The target was a DUF3850 domain-containing protein from Eubacteriales, or possibly one domain of it: MKLHELKILPKFYEKVTSGEKRFEIRKDDRHFKVGDLIRLSEFDNDYTGRDCLFEIIYKLDGGNYGLEKGYCILSIKPYRTDTYLGLTR

The starting design was a 90-residue minibinder: NNLTEEEKEKIRIYRTLVRIYKRQVDEGKIEEAVQQVKALVLIMIKNVVKDEKTKKELEEGLKELDEDPENHKKILKKIIKILEKVLAQV

Structure prediction before any mutation:
């Protein structure tokens, strides 16, 4: 399990934290893998101090469906510490 | 020190989680934070807390959360400060 640290624009930060945006399109220069974590840090000329944490649950590699080779689409879900321990509401 | 790469990654994750949960508490999202902070305490007691005094302080904090629901915000802030101290020593 690896933690990837990425920047995100404020408008997309709002969309991922609300649950409207459940994916990321990224150049696969980090060797993203299912089960890895993504820390999305809000950035607009500087870090705003907001961040969030997601788990990669599916990866679609580029080279098909109009996605350029070397890019990927990452399906993500919010990381929940209580789910990791088997603790739920 | 001689932490493995896996251990370093876990520490980065714990630091990220503490920051996220601290912000949730500051924003008044107390009940959302309670379950997450309790889980993080249990993970960190197992994996990174070496000092028995600190372990007992965290365990007392968990007990306070169960026994004193009217003061969750205050109790969560206390727990988060302890977790920040633990992570500063790693």
């Amino acid at each position: 399990m690896k933690l990837h640290e990425l920047k995100i624009l404020p408008k997309f930060y709002e969309k991922v934290t609300s649950g409207e945006k459940r994916f990321e399109i990224r150049k696969d220069d980090r060797h993203f893998k299912v089960g890895d974590l993504i820390r999305l840090s809000e950035f607009d000329n500087d870090y705003t101090g907001r961040d969030c944490l997601f788990e990669i649950i599916y990866k679609l590699d580029g080279g098909n469906y109009g996605l350029e080779k070397g890019y990927c689409i990452l399906s993500i879900k919010p990381y929940r510490t209580d789910t990791y321990l088997g603790l739920t509401r | 020190n001689n932490l493995t790469e896996e251990e370093k990654e876990k520490i980065r994750i714990y630091r990220t989680l503490v920051r996220i949960y601290k912000r949730q508490v500051d924003e008044g999202k107390i009940e959302e934070a309670v379950q997450q902070v309790k889980a993080l305490v249990l993970i960190m007691i197992k994996n990174v807390v070496k000092d028995e005094k600190t372990k007992k302080e965290l365990e007392e904090g968990l007990k306070e959360l169960d026994e004193d629901p009217e003061n969750h915000k205050k109790i969560l802030k206390k727990i988060i400060k302890i977790l920040e101290k633990v992570l500063a020593q790693v």

The site had two parts. One was mostly strand, with the target's K2, L3, L37, R39 and the stretch from G49 to L53, and the binder's first helix lay across it. The other ran from the target's Y79 into a helical segment holding T81, D82, Y84 and L85, and it mainly met the binder's second helix.

Every structure and outcome here came from a computer model's view of the interface, and nothing was measured in a lab. At each step, a script made one binder mutation in the best design so far, which we'll call the template, and the variant was compared with that template.

## Step 1: Q36M

Q36M was worth a look, because it impaired predicted binding. On the binder's second helix, Q36 had rested against the target's R80 and hydrogen-bonded to the backbone of T81 and D82, with a further bond to D82. Methionine touched all these residues but made none of the bonds, which suggested that filling the space could not replace the amide. The template kept its glutamine.

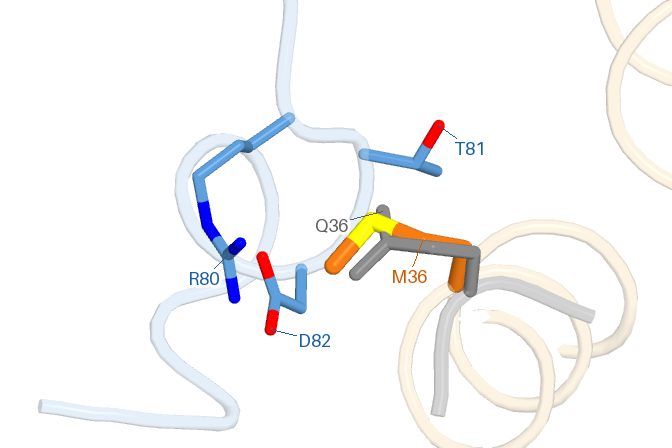
Q36M beside the target's R80, T81 and D82, with the old side chain in gray, the new one in orange and target residues in blue. Here and below, any dashes link polar atoms that lie close in one sampled model; a bond that most other predictions lack is treated as absent in the text.

## Step 2: Q24E

Now, when it came to Q24E, modelled binding stayed about where it was. Neither glutamine nor glutamate at this first-helix position made lasting contact with the target, so the new negative charge apparently had nothing there to attract or repel. The template was unchanged.

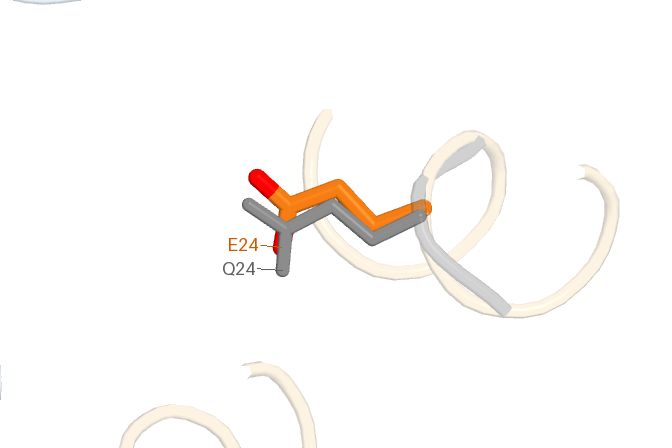
Q24E, with no target residue near enough to be drawn.

## Step 3: A39L

Predicted binding, given A39L, dropped. The binder's A39, on the second helix, had sat against the target's T81 and D82, and leucine reached L85 and L87 as well. The binder's Y21 and Q36 added hydrogen bonds to the target's T81, but its I13 came away from the target's L3, and its L42 from L85. The extra bulk may have shifted the binder in its seat. Alanine stayed.

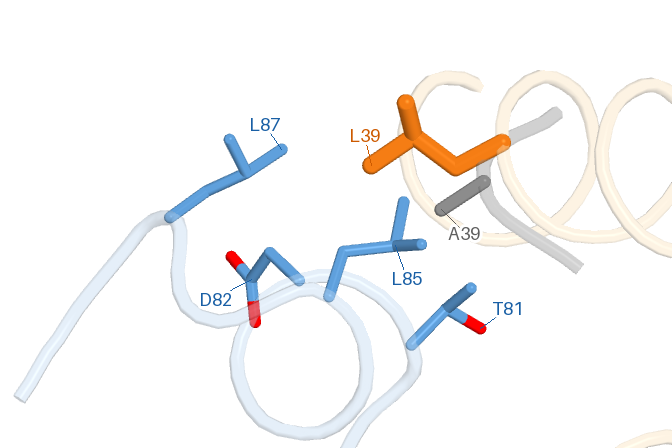
A39L with the target's T81, D82, L85 and L87.

## Step 4: R19K

A note on R19K: predicted binding went up. On the first helix, R19 had formed a salt bridge with the target's D51 while lying near the like-charged R39. Lysine kept the bridge and also nestled against D51.

The neighbors adjusted too. The binder's R12 gained a hydrogen bond to the backbone of the target's L3, its T16 gained one to the target's R39, and its I20 met the target's D51, although its R23 gave up its bonds to D51. The slimmer lysine may have let the helix settle more closely. This variant became the template.

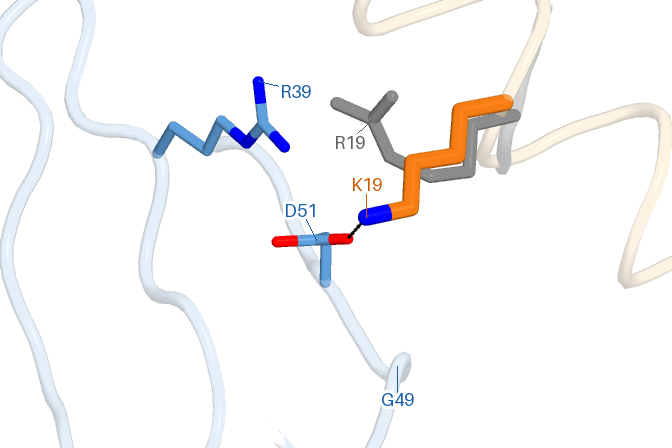
R19K with the target's R39, G49 and D51.

## Step 5: I43Y

In the I43Y variant, modelled recognition of the target was poorer. In the current template, I43 on the second helix leaned on the target's L85, and tyrosine did the same. The contacts did not explain the loss, though a large ring with a polar tip may have suited this nonpolar spot less well. The mutation was dropped.

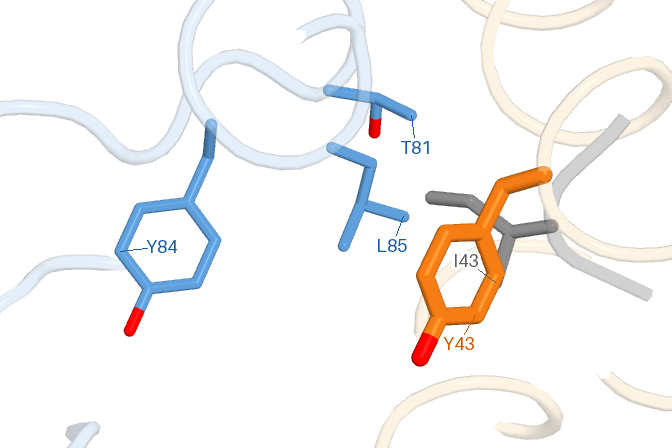
I43Y with the target's T81, Y84 and L85.

## Step 6: E7Q

E7Q was worth a look, because it hardly moved predicted binding. This position, early in the first helix, had no regular partner on the target before or after the mutation, so removing its charge seemed to matter little. The template stood.

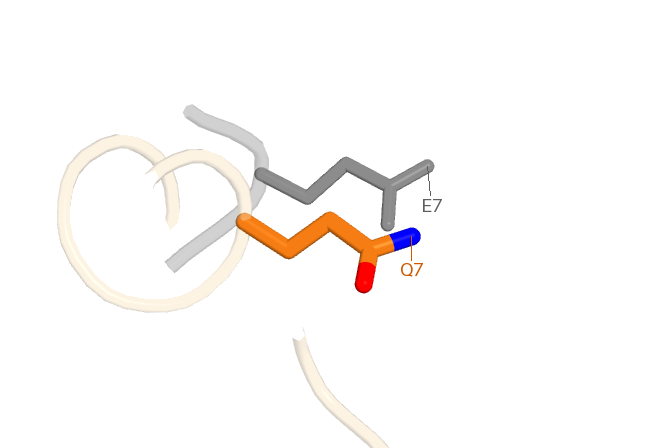
E7Q, with no target residue within drawing range.

## Step 7: Q36K

Now, when it came to Q36K, computed binding got much worse. Glutamine's network with the target's R80, T81 and D82 gave way to a hydrogen bond from the lysine's own backbone to T81. Farther off, the binder's E9 and R12 stopped packing against the target's L3. Lysine cannot both donate and accept hydrogen bonds as an amide does, and its charge may have been unwelcome near the target's R80. Glutamine was retained.

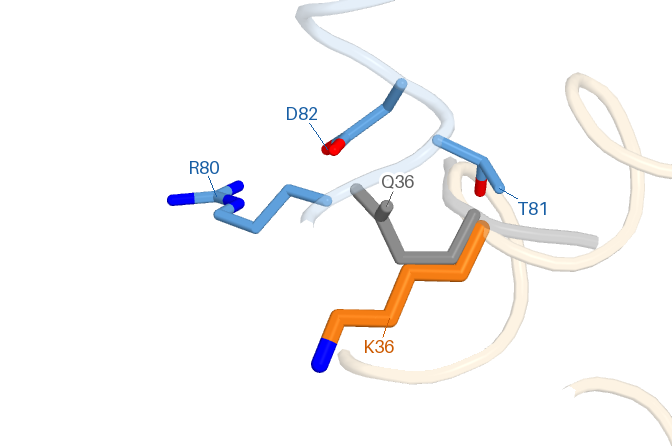
Q36K with the target's R80, T81 and D82.

## Step 8: L40F

Predicted binding, given L40F, fell sharply. On the second helix, L40 had only grazed the target's T81, whereas phenylalanine pressed against it. Meanwhile the binder's R12 lost its packing and hydrogen bond with the target's L3, and its T16 left the target's L53. The ring may have acted as a wedge, loosening the first helix. It was not kept.

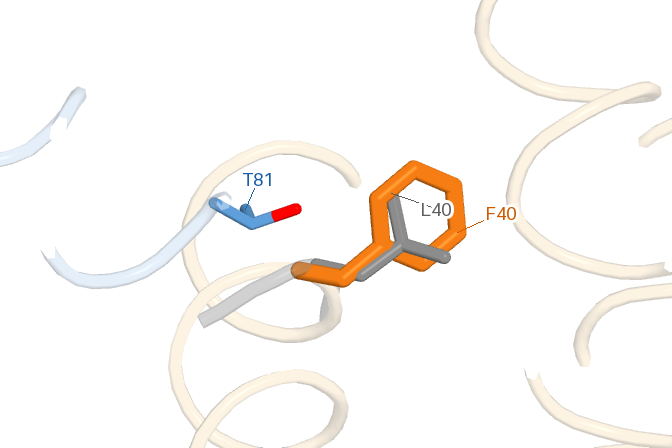
L40F with the target's T81.

## Step 9: A39L with K19 in place

A note on A39L, this time in the template carrying K19: predicted binding went down a long way. Alanine here touched the target's T81, D82 and L85, and leucine added L87. The binder's Y14 picked up the target's Y84, and its L17 traded the target's Y79 for R80, but its E9 and I13 both lost packing with the target's L3. As before, bulk at one end of the site seemed to cost contact at the other. The template kept alanine.

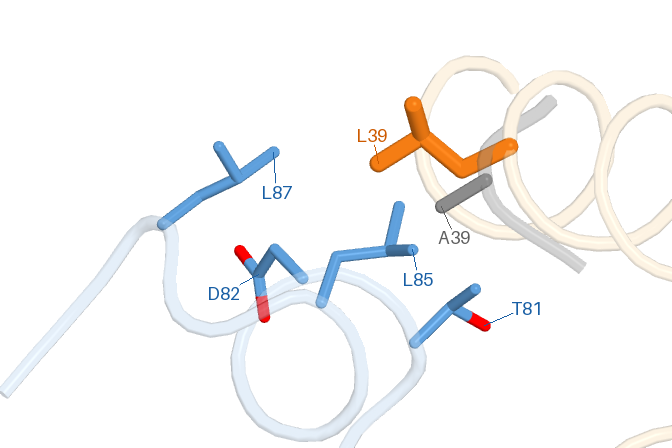
A39L in the K19 template, with the target's T81, D82, L85 and L87.

## Step 10: E9D

In the E9D variant, predicted recognition of the target was essentially intact. On the first helix, E9 had lain against the target's K2 and L3 and hydrogen-bonded to the L3 backbone. The shorter aspartate lost K2 but held both interactions with L3.

Elsewhere, the binder's R12 lost its bonds to the target's L3 and E5, and its T16 slipped off L53, while its Q36 gained packing with the target's D82. Keeping a carboxylate at position 9 may have been enough. With no clear gain, E9 stayed.

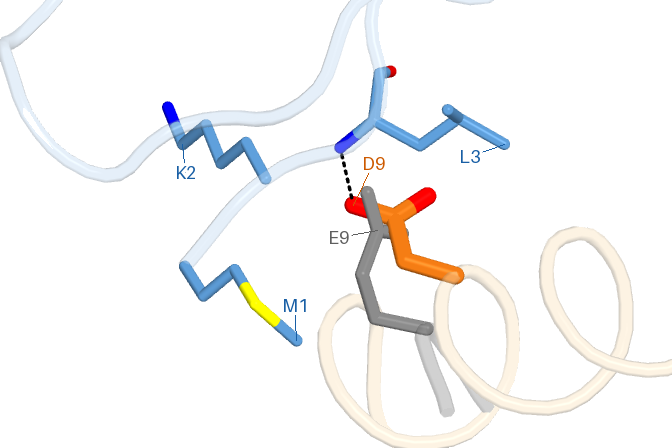
E9D with the target's M1, K2 and L3.

## Step 11: L17F

L17F was worth a look, because it weakened modelled binding. On the first helix, L17 had bridged the two parts of the site by touching the target's L53 and Y79. Phenylalanine kept both and extended to R80, T81 and Y84, while the binder's Y21 and L40 made new contacts with the target's T81. Those gains did not account for the result, and a wider footprint was evidently no guarantee of a better fit. Leucine remained.

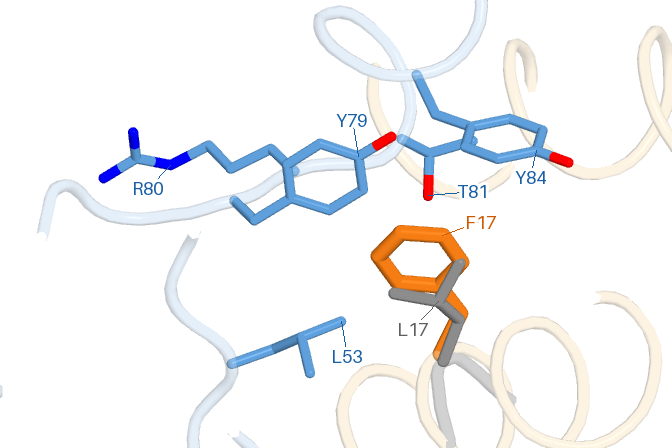
L17F with the target's L53, Y79, R80, T81 and Y84.

## Step 12: R12K

Now, when it came to R12K, predicted binding stayed much the same. On the first helix, R12 had packed against the target's L3, hydrogen-bonded to its backbone and formed a salt bridge with E5. Lysine only brushed those residues, and the binder's E9 also lost its packing with L3. The arginine's contacts therefore seemed less important than they looked. The template did not change.

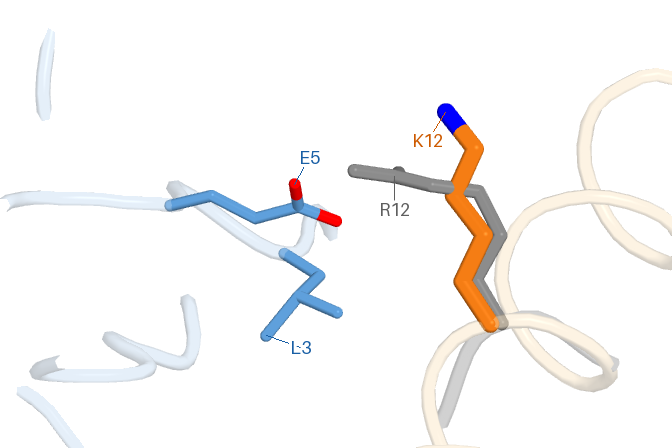
R12K with the target's L3 and E5.

## Step 13: I20K

Predicted binding, given I20K, dropped steeply. On the first helix, I20 had fitted against the target's D51 and C52. With lysine, the model could not place the binder reliably, so there were no new contacts to read. A plausible cause was a charge put where nonpolar packing was needed, even with the acidic D51 nearby. Isoleucine was kept.

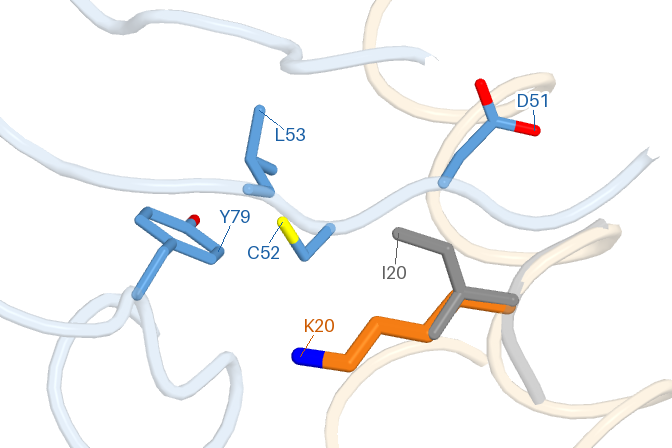
I20K laid onto the template's pose, with the target's D51, C52, L53 and Y79.

## Step 14: A39F

A note on A39F: computed binding went far down. Phenylalanine met the same target residues as alanine, T81, D82 and L85, and the binder's R12 lost its packing against the target's L3. Like leucine at this position, it disturbed contact at the far end of the site, which suggested room for only a small side chain. The mutation was set aside.

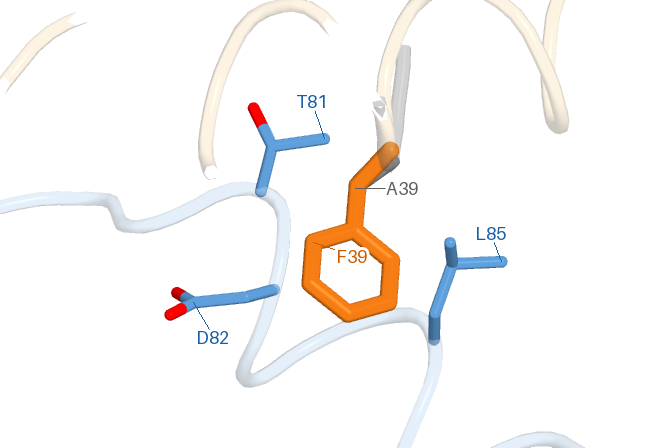
A39F with the target's T81, D82 and L85.

## Step 15: E9R

In the E9R variant, predicted recognition of the target was far poorer. Glutamate had held the target's K2 and L3, but with arginine no trustworthy arrangement of the complex emerged. Reversing the charge beside the target's positive K2 was a likely cause, and would fit the tolerance for aspartate. E9 stayed in the template.

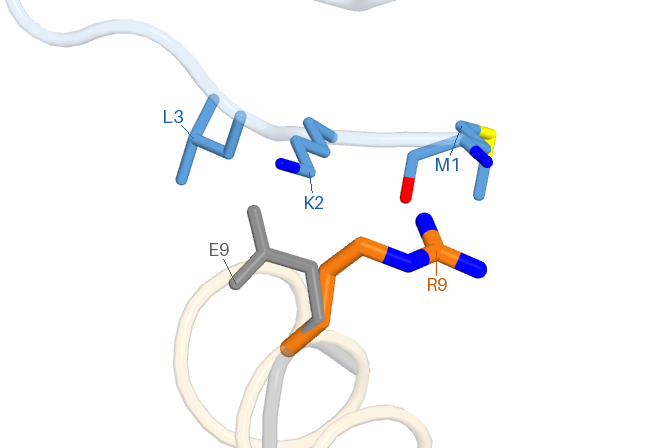
E9R laid onto the template's pose, with the target's M1, K2 and L3.

## Step 16: T16Y

T16Y was worth a look, because it severely impaired predicted binding. On the first helix, T16 had hydrogen-bonded to the target's R39 and packed against R39 and L53. Tyrosine kept the packing but turned to the target's D51 for both a hydrogen bond and further contact.

The binder's R23 regained its salt bridge with D51, and its I13 reached the target's M1. However, the binder's K19 and I20 stopped packing against D51, and its L17 left the target's L53. The ring appeared to displace its own neighbors, and threonine was retained.

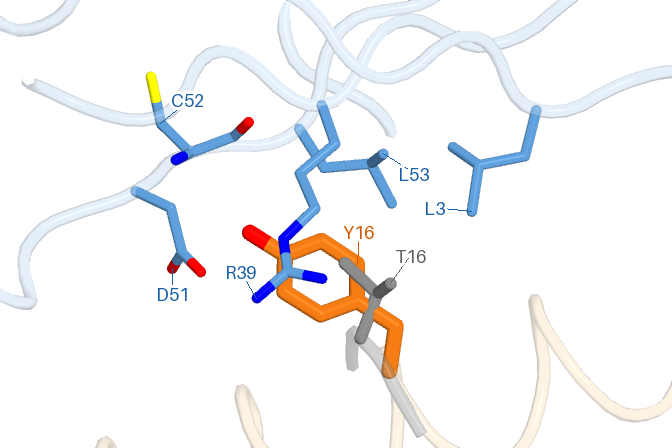
T16Y with the target's L3, R39, D51, C52 and L53.

## Step 17: Q36D

Now, when it came to Q36D, modelled binding got far worse. In place of glutamine's hold on the target's R80, T81 and D82, the model offered no dependable pose. Aspartate is shorter, has no side-chain hydrogen bond donor, and would bring a negative charge toward the target's D82. Like methionine and lysine, it lacked the amide that this spot seemed to need. Q36 remained.

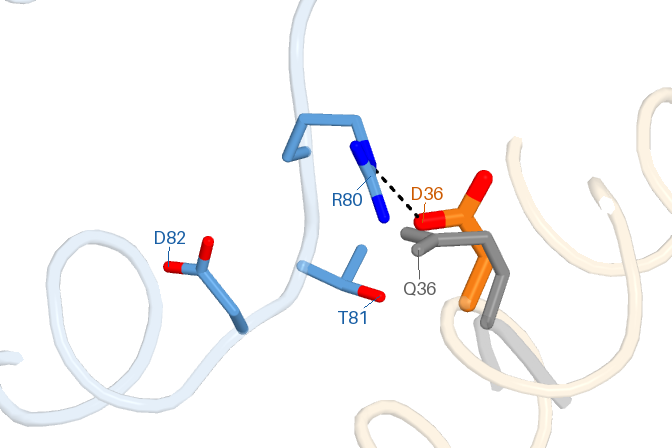
Q36D with the target's R80, T81 and D82.

## Step 18: I43L

Predicted binding, given I43L, rose. The template's isoleucine touched only the target's L85, whereas leucine lay against both Y84 and L85, as I43 had in the starting design. Leucine is the same size as isoleucine but branches farther from the backbone and sits more readily in a helix. Together with the tyrosine result, this suggested that aliphatic shape mattered more than added bulk. The variant became the template.

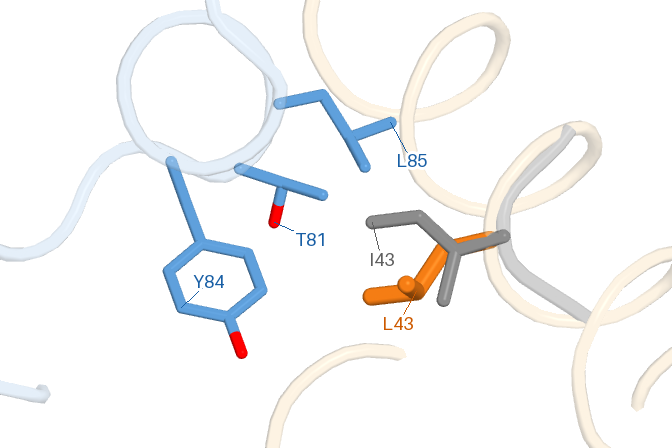
I43L with the target's T81, Y84 and L85.

## Step 19: E9Y

A note on E9Y: predicted binding went down heavily. Tyrosine spread over the target's M1, K2 and L3 but lost glutamate's hydrogen bond to the L3 backbone, and the binder's Q36 stopped packing against the target's R80. The binder's K19 no longer lay near the target's like-charged R39, but that did not rescue the variant. Along with aspartate and arginine, this pointed to a preference for an acid at position 9. The mutation was not carried forward.

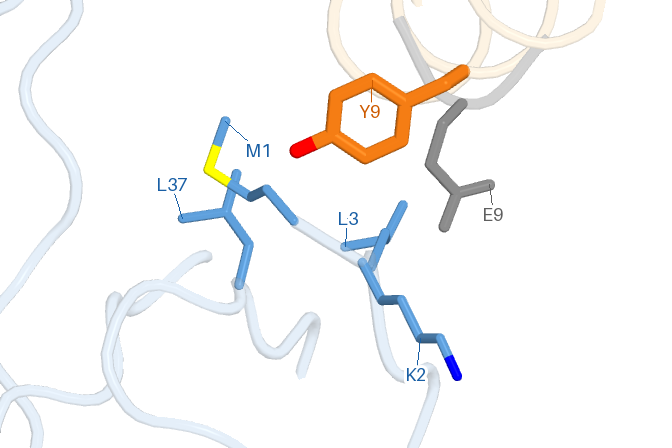
E9Y with the target's M1, K2, L3 and L37.

## The resulting design

The best design overall carried R19K/I43L: NNLTEEEKEKIRIYRTLVKIYKRQVDEGKIEEAVQQVKALVLLMIKNVVKDEKTKKELEEGLKELDEDPENHKKILKKIIKILEKVLAQV

Its predicted binding was far better than that of the starting design, and the model was confident in the interface. K19 still lay near the target's R39 in this structure, so escaping that repulsion was probably not the source of its advantage.

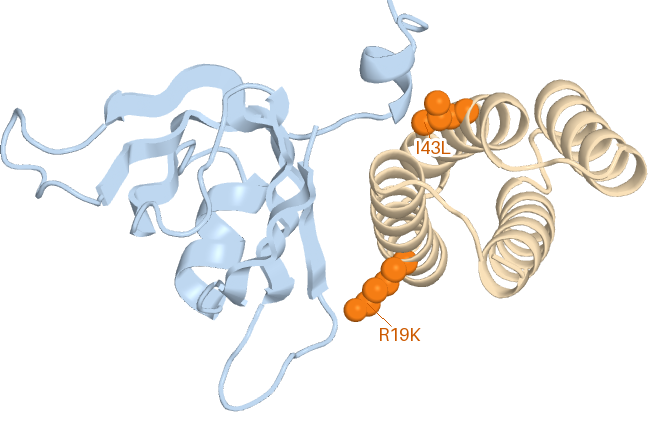
The final complex, with the target in pale blue, the binder in pale orange and the side chains that differ from the start as orange spheres.

So what did this target want? On the binder's first helix, the predictions favored an acid at position 9, able to hydrogen-bond to the backbone of the target's L3. They favored the small T16 against the target's R39, L17 over L53 and Y79, lysine at 19 paired with D51, and the nonpolar I20 against D51 and C52. On the second helix, they favored the amide of Q36 at the target's T81 and D82, alanine at 39, and leucine at 43 against Y84 and L85.

The binder's I13, Y21, R23 and E32 also contacted the target in the final model but were never varied. Positions 7 and 24, away from the interface, tolerated the changes tried, and position 12 accepted lysine.

What the predictions disfavored was a positive charge at binder positions 9 or 20, any tested replacement of Q36, leucine at 39, and aromatic rings at 9, 16, 17, 39, 40 or 43. Larger side chains often gained a contact nearby while costing others elsewhere. The predicted gains came from conservative mutations that kept the chemistry and adjusted the shape.